How can a small helical protein hold a surface where greasy side chains lie among charges and exposed backbone? Covering the nonpolar parts frees water, but any polar group covered along with them needs a new partner. That is the problem posed by this site on an HPr family phosphocarrier protein from Planctomycetia.

The target sequence is: MSTSSMDQPSASRILRVLNPEGLHARAAMEVAKLLSGFEAKVYLVKGGNRVDGTDVLEILSLGAMQYQELIVEACGAQAVEAVEALAALLESSFFDESM

The starting binder, a 94-residue minibinder, is: DKELKRLVKELFFGALAEFSREVRELRRKNPEKAEEFKEIVEFFEESYADFREEVREWMREGMSDEEARRRAEEFIEDFKRDAEDKIDEILEEQ

Predicted starting complex, target first:
């Protein structure tokens, strides 16, 4: 009996966009930049569309507005960190000063 | 003004998402032009900035939500025309 030893943790979470402007062009760039800093492949899912979370055009294609939900799916060494960082960004209702 | 901001976000964002999905498909079909399609993102940003300035003017004029919706739809139709022209330029109609 042979089992794969390649376990990659995956993280999946439902996130609600609290940013008043939604995922417009500037917010999409911030999301892409944030997620690009993690050792993880991150996908965003909304309305049957699954997009690369590090690609601004794909993020824009979701059309995510304030109070709408999306699913984030991440895998890789920093999947959990990426999901948590994105959650902090999207569920904040203004620029987070982290005090 | 919060109600007006919600109105304009909903209208413009829907159009932006629709075109972003179209461009995404076109980029997938034309991978050699992927860098050129980045210009579309800049165009979308500039168009959104212009739209916000129009909305500020409408608010200064005291425009009703109903009239603001109508004007937003007109802006969006112009945006769609301009976006399609930009896409055509990138594809270099052969």
């Amino acid at each position: 009996m042979s089992t794969s030893s390649m376990d990659q943790p995956s993280a999946s979470r439902i996130l609600r966009v609290l940013n008043p402007e939604g995922l417009h062009a500037r917010a999409a760039m911030e999301v892409a930049k944030l997620l690009s800093g993690f050792e993880a492949k991150v996908y965003l899912v909304k309305g049957g569309n699954r997009v690369d979370g590090t690609d601004v055009l794909e993020i824009l294609s979701l059309g995510a507005m304030q109070y709408q939900e999306l699913i984030v799916e991440a895998c890789g060494a920093q999947a959990v960190e990426a999901v948590e960082a994105l959650a902090a960004l999207l569920e904040s209702s203004f620029f987070d000063e982290s005090m | 003004d919060k109600e007006l901001k919600r109105l304009v976000k909903e209208l413009f964002f829907g159009a932006l998402a629709e075109f972003s999905r179209e461009v995404r498909e076109l980029r997938r079909k034309n991978p050699e032009k992927a860098e050129e399609f980045k210009e579309i993102v800049e165009f979308f940003e500039e168009s959104y900035a212009d739209f916000r300035e129009e909305v500020r003017e409408w608010m200064r004029e005291g425009m009703s939500d109903e009239e603001a919706r109508r004007r937003a739809e007109e802006f969006i139709e112009d945006f769609k025309r301009d976006a399609e022209d930009k896409i055509d330029e990138i594809l270099e109609e052969q």

Every structure and every effect on binding described here is computed, not measured. The binder meets the target with its first two helices, and each variant is made from the best design so far and compared with it.

Q: Glu10, on the binder's first helix, rests against the target's Met65. How would you describe the predicted impact of E10R on binding?

A: Negligible, most likely, so the starting design stays. Arg10 finds no steady partner on the target, which suggests that the contact with Met65 is worth little here.

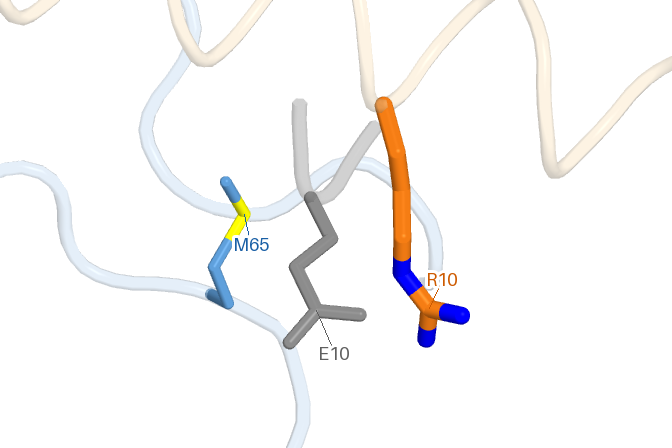
E10R beside the target's Met65, with the old side chain in gray, the new one in orange and the target in blue. Here and below, any dashes link polar atoms that lie close in one sampled model; the text follows the consensus of the predictions, so the two can differ.

Q: The binder's Arg27, also on the first helix, forms salt bridges with the target's Asp55 and Glu58 and lies against its Leu57. Is R27M expected to strengthen the binder's hold?

A: No, predicted binding gets weaker, and the edit is dropped. The variant cannot be placed on the target with confidence, so its contacts are unknown. Methionine keeps a long, flexible chain but has no charge, and the two acids probably need a positive partner.

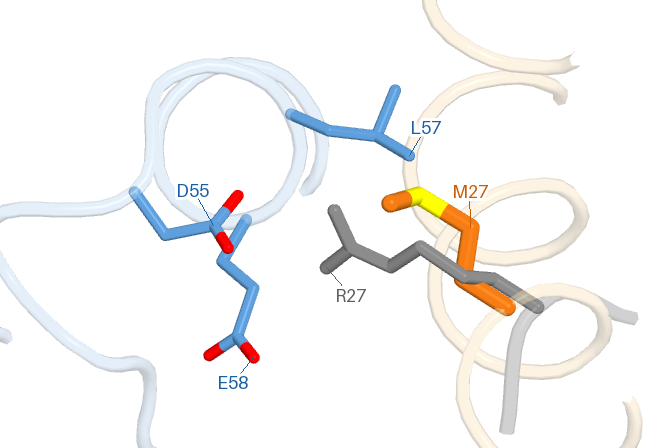
R27M, laid onto the earlier design's pose, with the target's Asp55, Leu57 and Glu58.

Q: The binder's Lys9 hydrogen-bonds to the backbone of the target's Pro20, while its Glu45, on the second helix, lies against the target's Ala25 and Met29. Does K9M/E45L cost us anything in predicted binding?

A: No, it brings a large predicted gain and becomes the best design so far. Met9 has no steady contact, while Leu45 covers the same two residues as the glutamate did. The binder's Arg24, Tyr48 and Arg52 also pick up contacts with the target's Leu57, Ala25 and Glu21, respectively. Leucine plausibly suits this nonpolar patch better than a charge that must shed water, although the two edits are not tested apart.

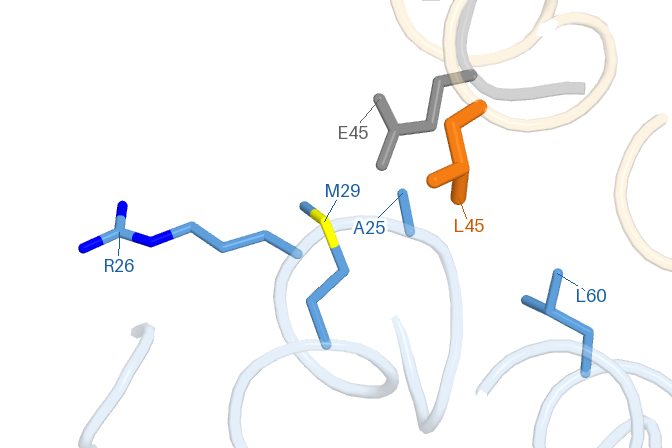
E45L with the target's Ala25, Arg26, Met29 and Leu60.

Q: The binder's Ser20 sits against the target's Leu60 and Ser61, and the binder's Arg56 has no steady contact. Is S20A/R56K something I'd regret ordering, going by the prediction?

A: No, it improves predicted binding, and both edits are carried forward. Ala20 keeps the serine's neighbors, and Lys56 reaches the target's Met99. The binder's Leu16 now meets the target's Leu60, while its Arg52 leaves the target's Glu21. Alanine favors a helix and avoids burying a hydroxyl beside leucine, which may help, but either edit could be responsible.

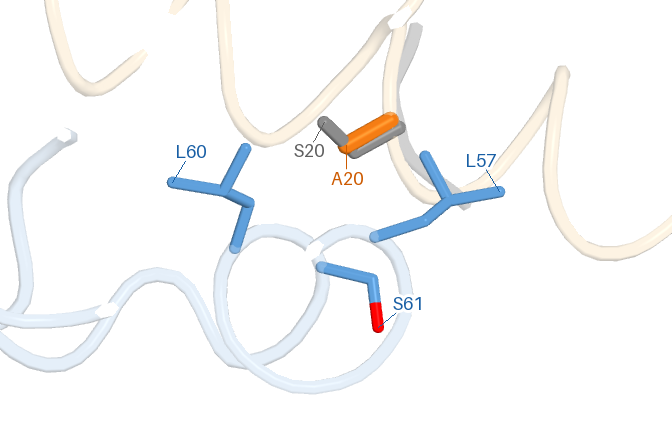
S20A with the target's Leu57, Leu60 and Ser61.

Q: The binder's Phe13, on the first helix, nestles among the target's loop residues Leu23, His24, Gly63 and Met65. Briefly: F13D and predicted binding?

A: The edit impairs it severely and is discarded. Asp13 only grazes the target's Glu21 and His24, and the binder's Arg24 loses a contact with the target's Val51. The ring probably fills a space between the loops that a short, charged side chain leaves empty.

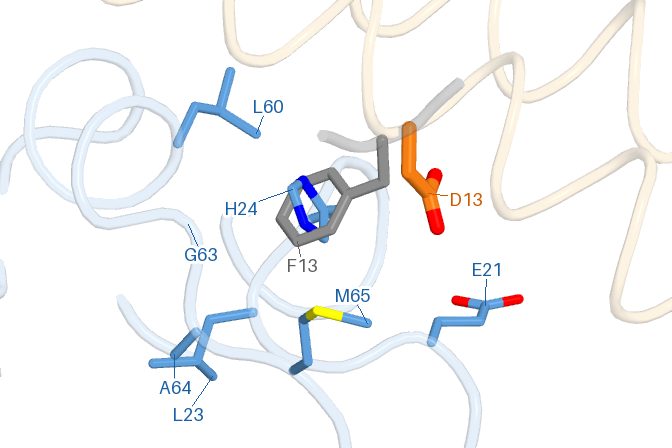
F13D among target residues including Leu23, His24, Gly63 and Met65.

Q: Tyr48, on the binder's second helix, hydrogen-bonds to the target's Glu21 and leans on its His24 and Ala25. How would you describe the impact of Y48H on modelled binding?

A: Negligible in the model, and tyrosine stays. His48 still leans on His24 and Ala25 but makes no bond to Glu21, and the binder's Arg24 slips off the target's Val51. Neither lost contact appears to matter much.

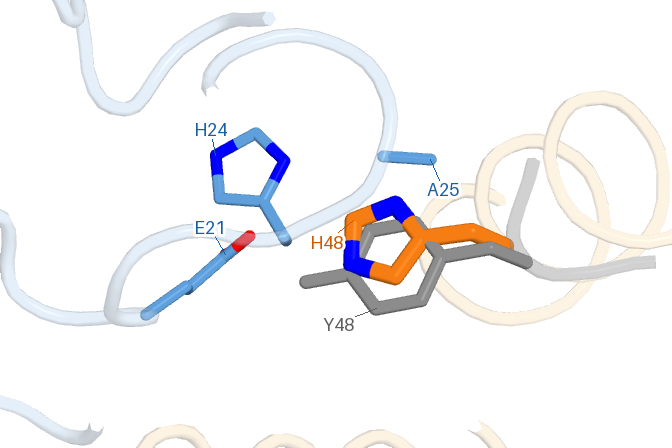
Y48H with the target's Glu21, His24 and Ala25.

Q: The binder's Tyr48 thus still touches the target's Glu21, His24 and Ala25. Is Y48E predicted to strengthen how the binder holds on?

A: Yes, it strengthens predicted binding and joins the best design so far. Glu48 stays against His24 and Ala25, and hydrogen-bonds to His24 and to the backbone of the target's Ala25 and Arg26. The binder's Val41 gains the target's Val56, while its Arg24 loses the target's Val51. Ala25 and Arg26 begin a target helix, where backbone NH groups lack their usual partners. A carboxylate can accept bonds from them and suits the partial positive charge there, which likely explains the gain.

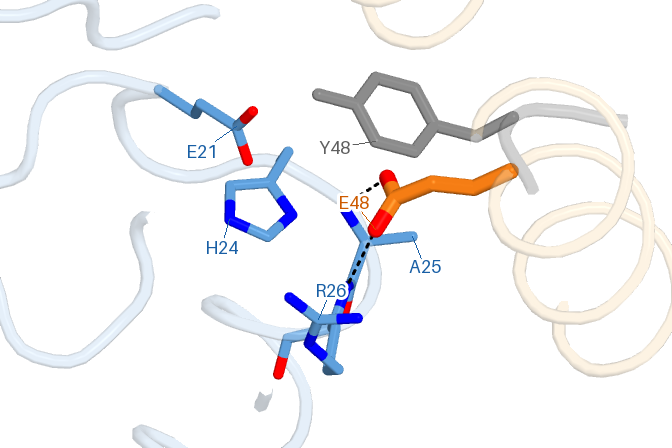
Y48E with the target's Glu21, His24, Ala25 and Arg26.

Q: On the second helix, the binder's Phe44 brushes the target's Ala25, Leu57 and Leu60, and its Leu45 covers the target's Ala25 and Met29. Does F44H/L45H cost us anything in computed binding?

A: Yes, a great deal of predicted binding is lost, and the pair is dropped. His44 rests on Leu60, and His45 keeps the leucine's neighbors. However, the binder's Arg24 and Val41 both lose the target's Leu57, and its Glu48 no longer lies snugly against Ala25. Two polar rings probably suit this greasy area poorly, and replacing Phe44 may also disturb the binder's own core. Their shares cannot be separated.

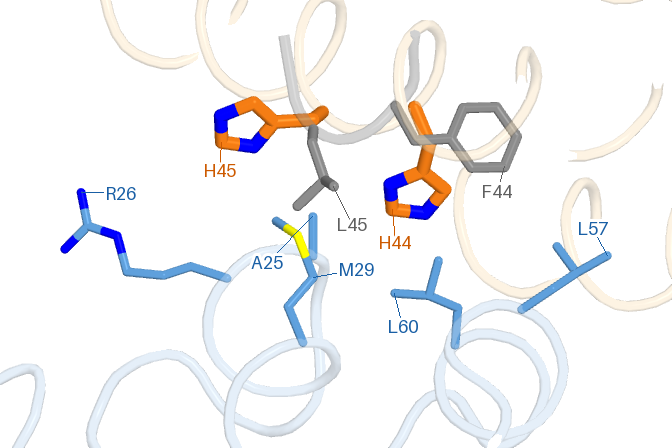
F44H/L45H with the target's Ala25, Arg26, Met29, Leu57 and Leu60.

Q: The binder's Glu10 still rests on the target's Met65. Would the predictions make me regret ordering E10D?

A: Not really; predicted binding is about the same, and glutamate stays. The shorter Asp10 hardly reaches Met65, another sign that this contact contributes little.

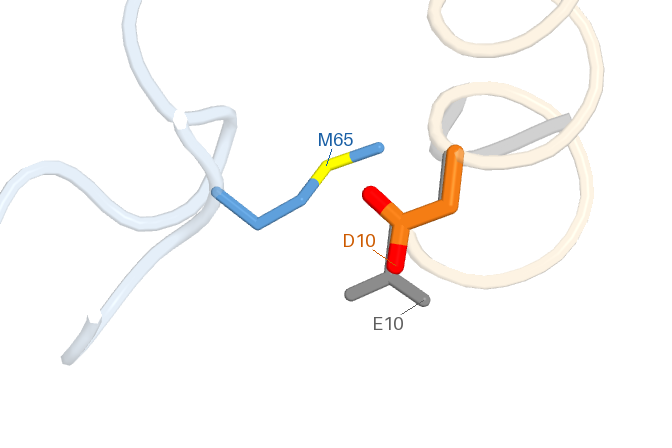
E10D beside the target's Met65.

Q: The binder's Glu48 hydrogen-bonds to the target's His24 and to the backbone of its Ala25 and Arg26. Briefly: E48Q and expected binding?

A: Predicted binding is impaired, so Glu48 remains. Gln48 keeps the bonds to His24 and Ala25 but loses the one to Arg26. Glutamine has nearly the same shape, so the comparison points to the value of the negative charge and the second accepting oxygen.

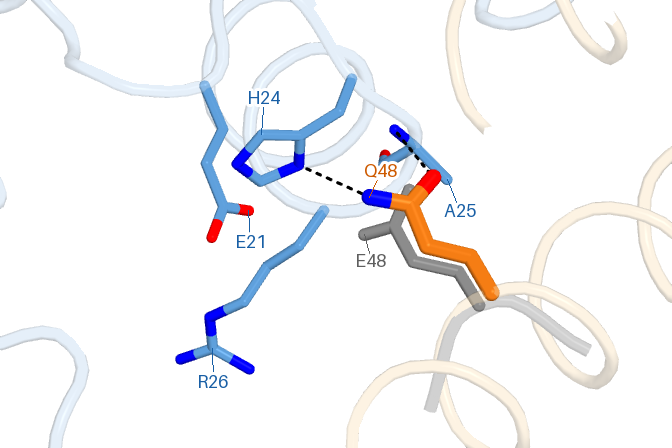
E48Q with the target's Glu21, His24, Ala25 and Arg26.

Q: Besides making those hydrogen bonds, the binder's Glu48 lies against the target's His24 and Ala25. How would you describe the predicted impact of E48L?

A: Strongly negative in the prediction, and the edit is not kept. Leu48 touches both residues but makes none of the hydrogen bonds. It probably shields the target's polar groups from water without offering them a partner.

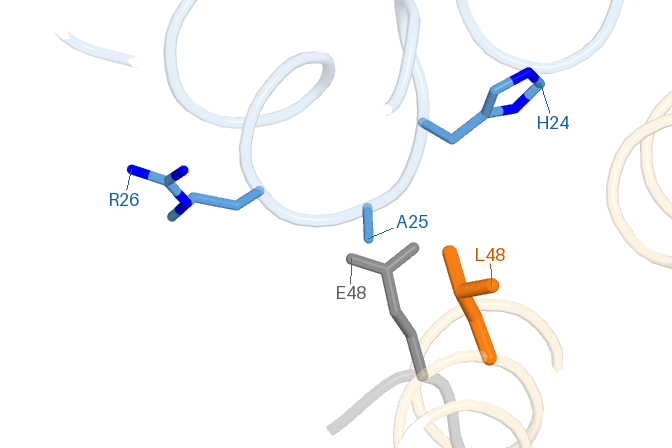
E48L with the target's His24, Ala25 and Arg26.

Q: Arg21, on the binder's first helix, lies on the target's Ser61 and hydrogen-bonds to its backbone. Is R21Q expected to tighten the hold?

A: No, predicted binding stays roughly where it was, and arginine is retained. Gln21 makes the same contacts. Its amide can also donate a hydrogen bond, so a positive charge seems unnecessary here.

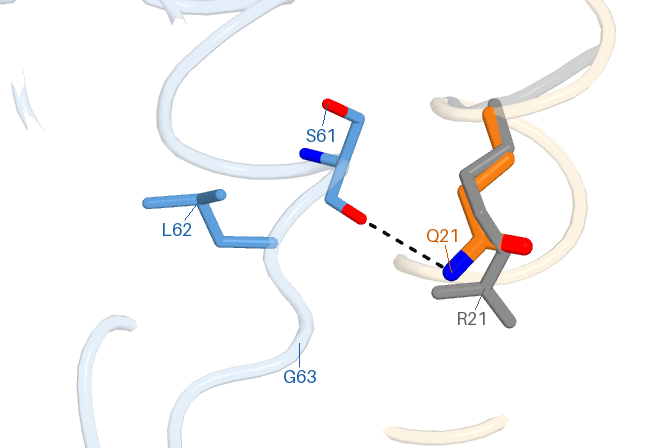
R21Q with the target's Ser61, Leu62 and Gly63.

Q: The binder's Glu10 remains against the target's Met65, but the design now carries K9M/E45L, S20A/R56K and Y48E. Does E10R cost any predicted binding in this setting?

A: No, it gains predicted binding and is carried forward. Arg10 only skims the target's Pro20 and Met65, while the binder's Phe13 adds a contact with the target's Gly22. The phenylalanine may sit a little better, but these contacts do not really explain why an edit that was neutral earlier helps now.

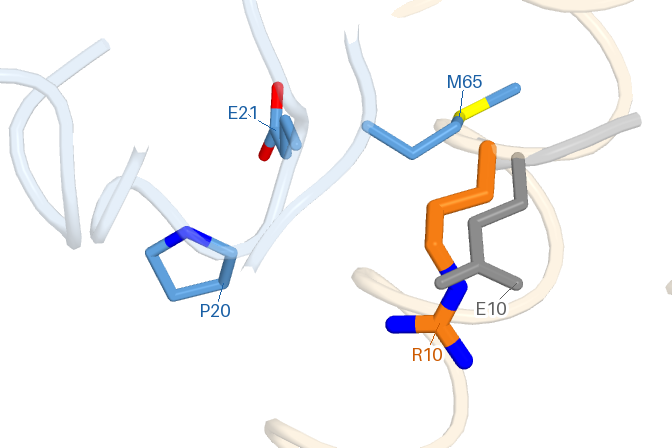
E10R with the target's Pro20, Glu21 and Met65.

Q: Asp78, on the binder's third helix, has no steady contact with the target. Is D78E an order I'd regret, judging by modelled binding?

A: Not really; modelled binding is essentially unchanged, and aspartate stays. Glu78 finds no partner either, as one might expect when one acid replaces another away from the interface.

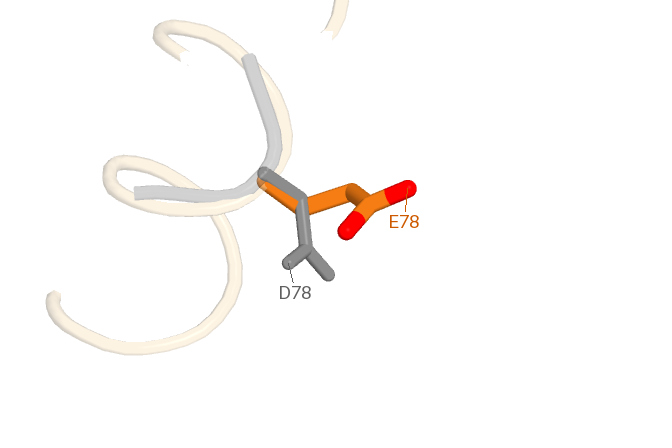
D78E, with no target residue close enough to be drawn.

Q: Ala49, on the binder's second helix, makes no lasting contact with the target. Briefly: A49D and predicted binding?

A: No appreciable effect is predicted, so alanine remains. Asp49 does form a salt bridge with the target's Arg26. A charge pair at the edge of an interface competes with water, which may be why it brings no net gain.

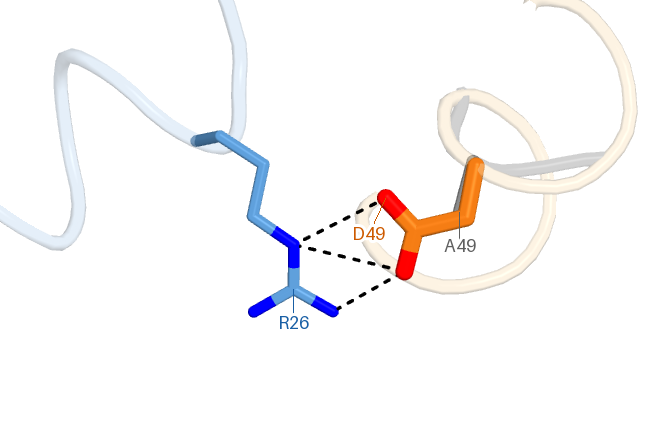
A49D beside the target's Arg26.

Q: The binder's Arg21 bonds to the backbone of the target's Ser61, and its Val23 rests on the target's Leu57. How would you describe the computed impact of R21L/V23T?

A: Very negative for computed binding, and neither edit is kept. Leu21 only grazes Ser61, and Thr23 has no steady contact. The binder's Ala20 gains Leu57, but its Phe13, Leu16 and Arg24 lose the target's Gly22, Leu60 and Leu57, respectively. Removing a hydrogen-bond donor and making a nonpolar contact more polar may together unseat the first helix, though the cause cannot be pinned on either edit.

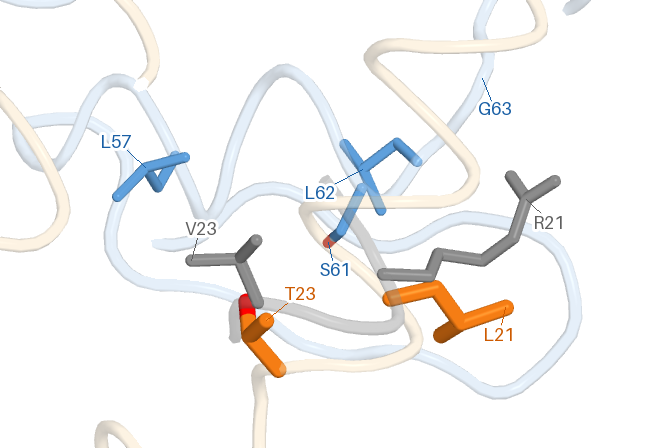
R21L/V23T with the target's Leu57, Ser61, Leu62 and Gly63.

Q: The binder's Ala20 sits close against the target's Leu60 and Ser61. Is A20Y predicted to strengthen the binder's grip?

A: No, predicted binding gets much weaker, and alanine stays. Tyr20 touches both residues and adds the target's Leu57. Farther along the helix, however, the binder's Phe13 loses the target's Gly22 and Leu23, and its Met9 loses a contact it had acquired with the target's Glu21. The bulky ring probably props the helix away from the surface, where serine or alanine lets it lie close.

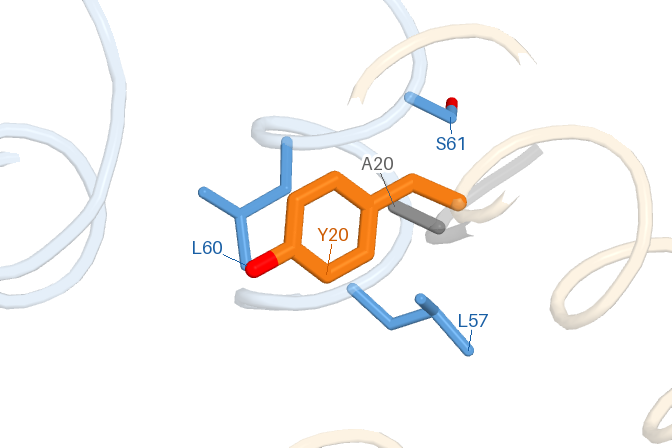
A20Y with the target's Leu57, Leu60 and Ser61.

Q: The binder's Arg21 still bonds to the backbone of the target's Ser61, and its Leu45 covers the target's Ala25 and Met29. Does R21K/L45F cost us anything in the model?

A: No cost; predicted binding holds about level, and the best design so far is unchanged. Lys21 touches Ser61 without the hydrogen bond, and Phe45 covers the same patch as leucine. Unless the edits offset each other, that bond is dispensable and the patch has room for a larger nonpolar group.

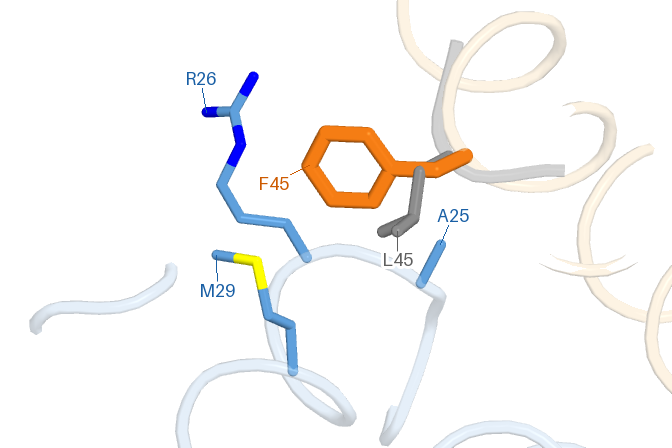
L45F with the target's Ala25, Arg26 and Met29.

Q: Near the start of the first helix, the binder's Arg6 lies on the target's Pro20 and forms a salt bridge with its Asp96. The binder's Leu45 again covers the target's Ala25 and Met29. Would I regret ordering R6A/L45I, as far as predictions go?

A: Not really; predicted binding barely moves, and the pair is not adopted. Ala6 loses the salt bridge and hardly touches Pro20, while Ile45 keeps only Met29. The binder's Arg52 also comes near the like charge of the target's Arg26. The outlying salt bridge appears to contribute little, and isoleucine seems an adequate substitute, though neither edit is tested alone.

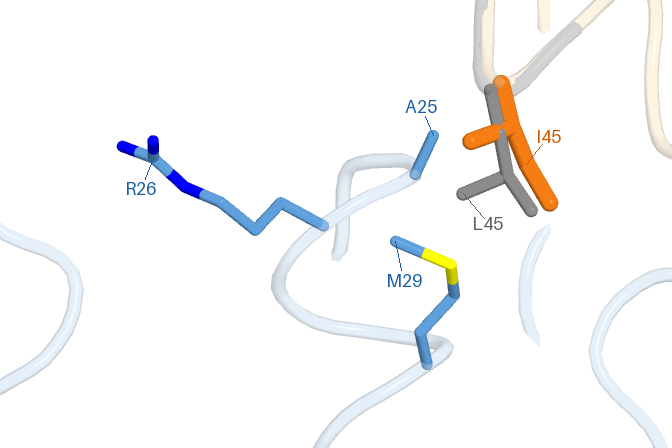
L45I with the target's Ala25, Arg26 and Met29.

The best design overall carries K9M/E10R/S20A/E45L/Y48E/R56K. It is predicted to bind far better than the starting design, and its interface is modelled with confidence.

Its sequence is: DKELKRLVMRLFFGALAEFAREVRELRRKNPEKAEEFKEIVEFFLESEADFREEVKEWMREGMSDEEARRRAEEFIEDFKRDAEDKIDEILEEQ

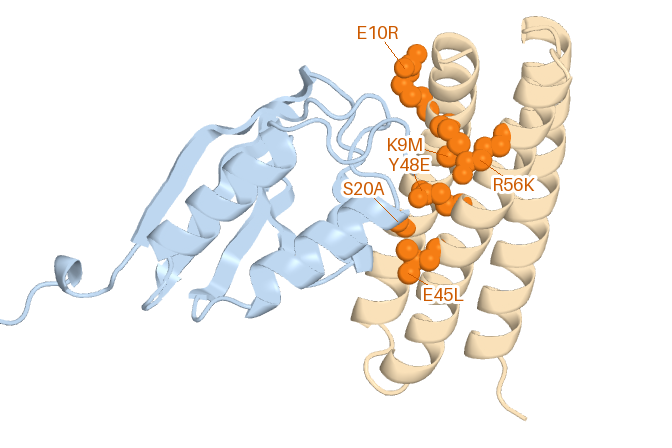
The whole final complex, with the target in pale blue, the binder in pale orange and the side chains that differ from the start as orange spheres.

So what does this target want from a binder? On the first helix, the predictions favor a large nonpolar side chain such as Phe13 against the target's loops around Leu23, His24, Gly63 and Met65. They favor a small one at binder position 20, against the target's Leu60 and Ser61, and a positive one at position 27, facing the target's Asp55 and Glu58. Binder position 21 accepts arginine or glutamine, and apparently lysine. Arginine at position 10 helps only in the later design, for unclear reasons.

On the second helix, the clearest preference is for glutamate at binder position 48, bonding to the target's His24 and the backbone of its Ala25 and Arg26. Glutamine does worse there and leucine far worse. Evidence from paired edits also favors a nonpolar residue at binder position 45, over the target's Ala25 and Met29, and keeping the binder's Val23 and Phe44 near the target's Leu57.

The predictions argue against aspartate at binder position 13, bulk at 20, loss of the charge at 27 or 48, and a pair of polar rings at 44 and 45. They give little reward for salt bridges at the rim, or for extra contacts that come at the expense of the fit elsewhere.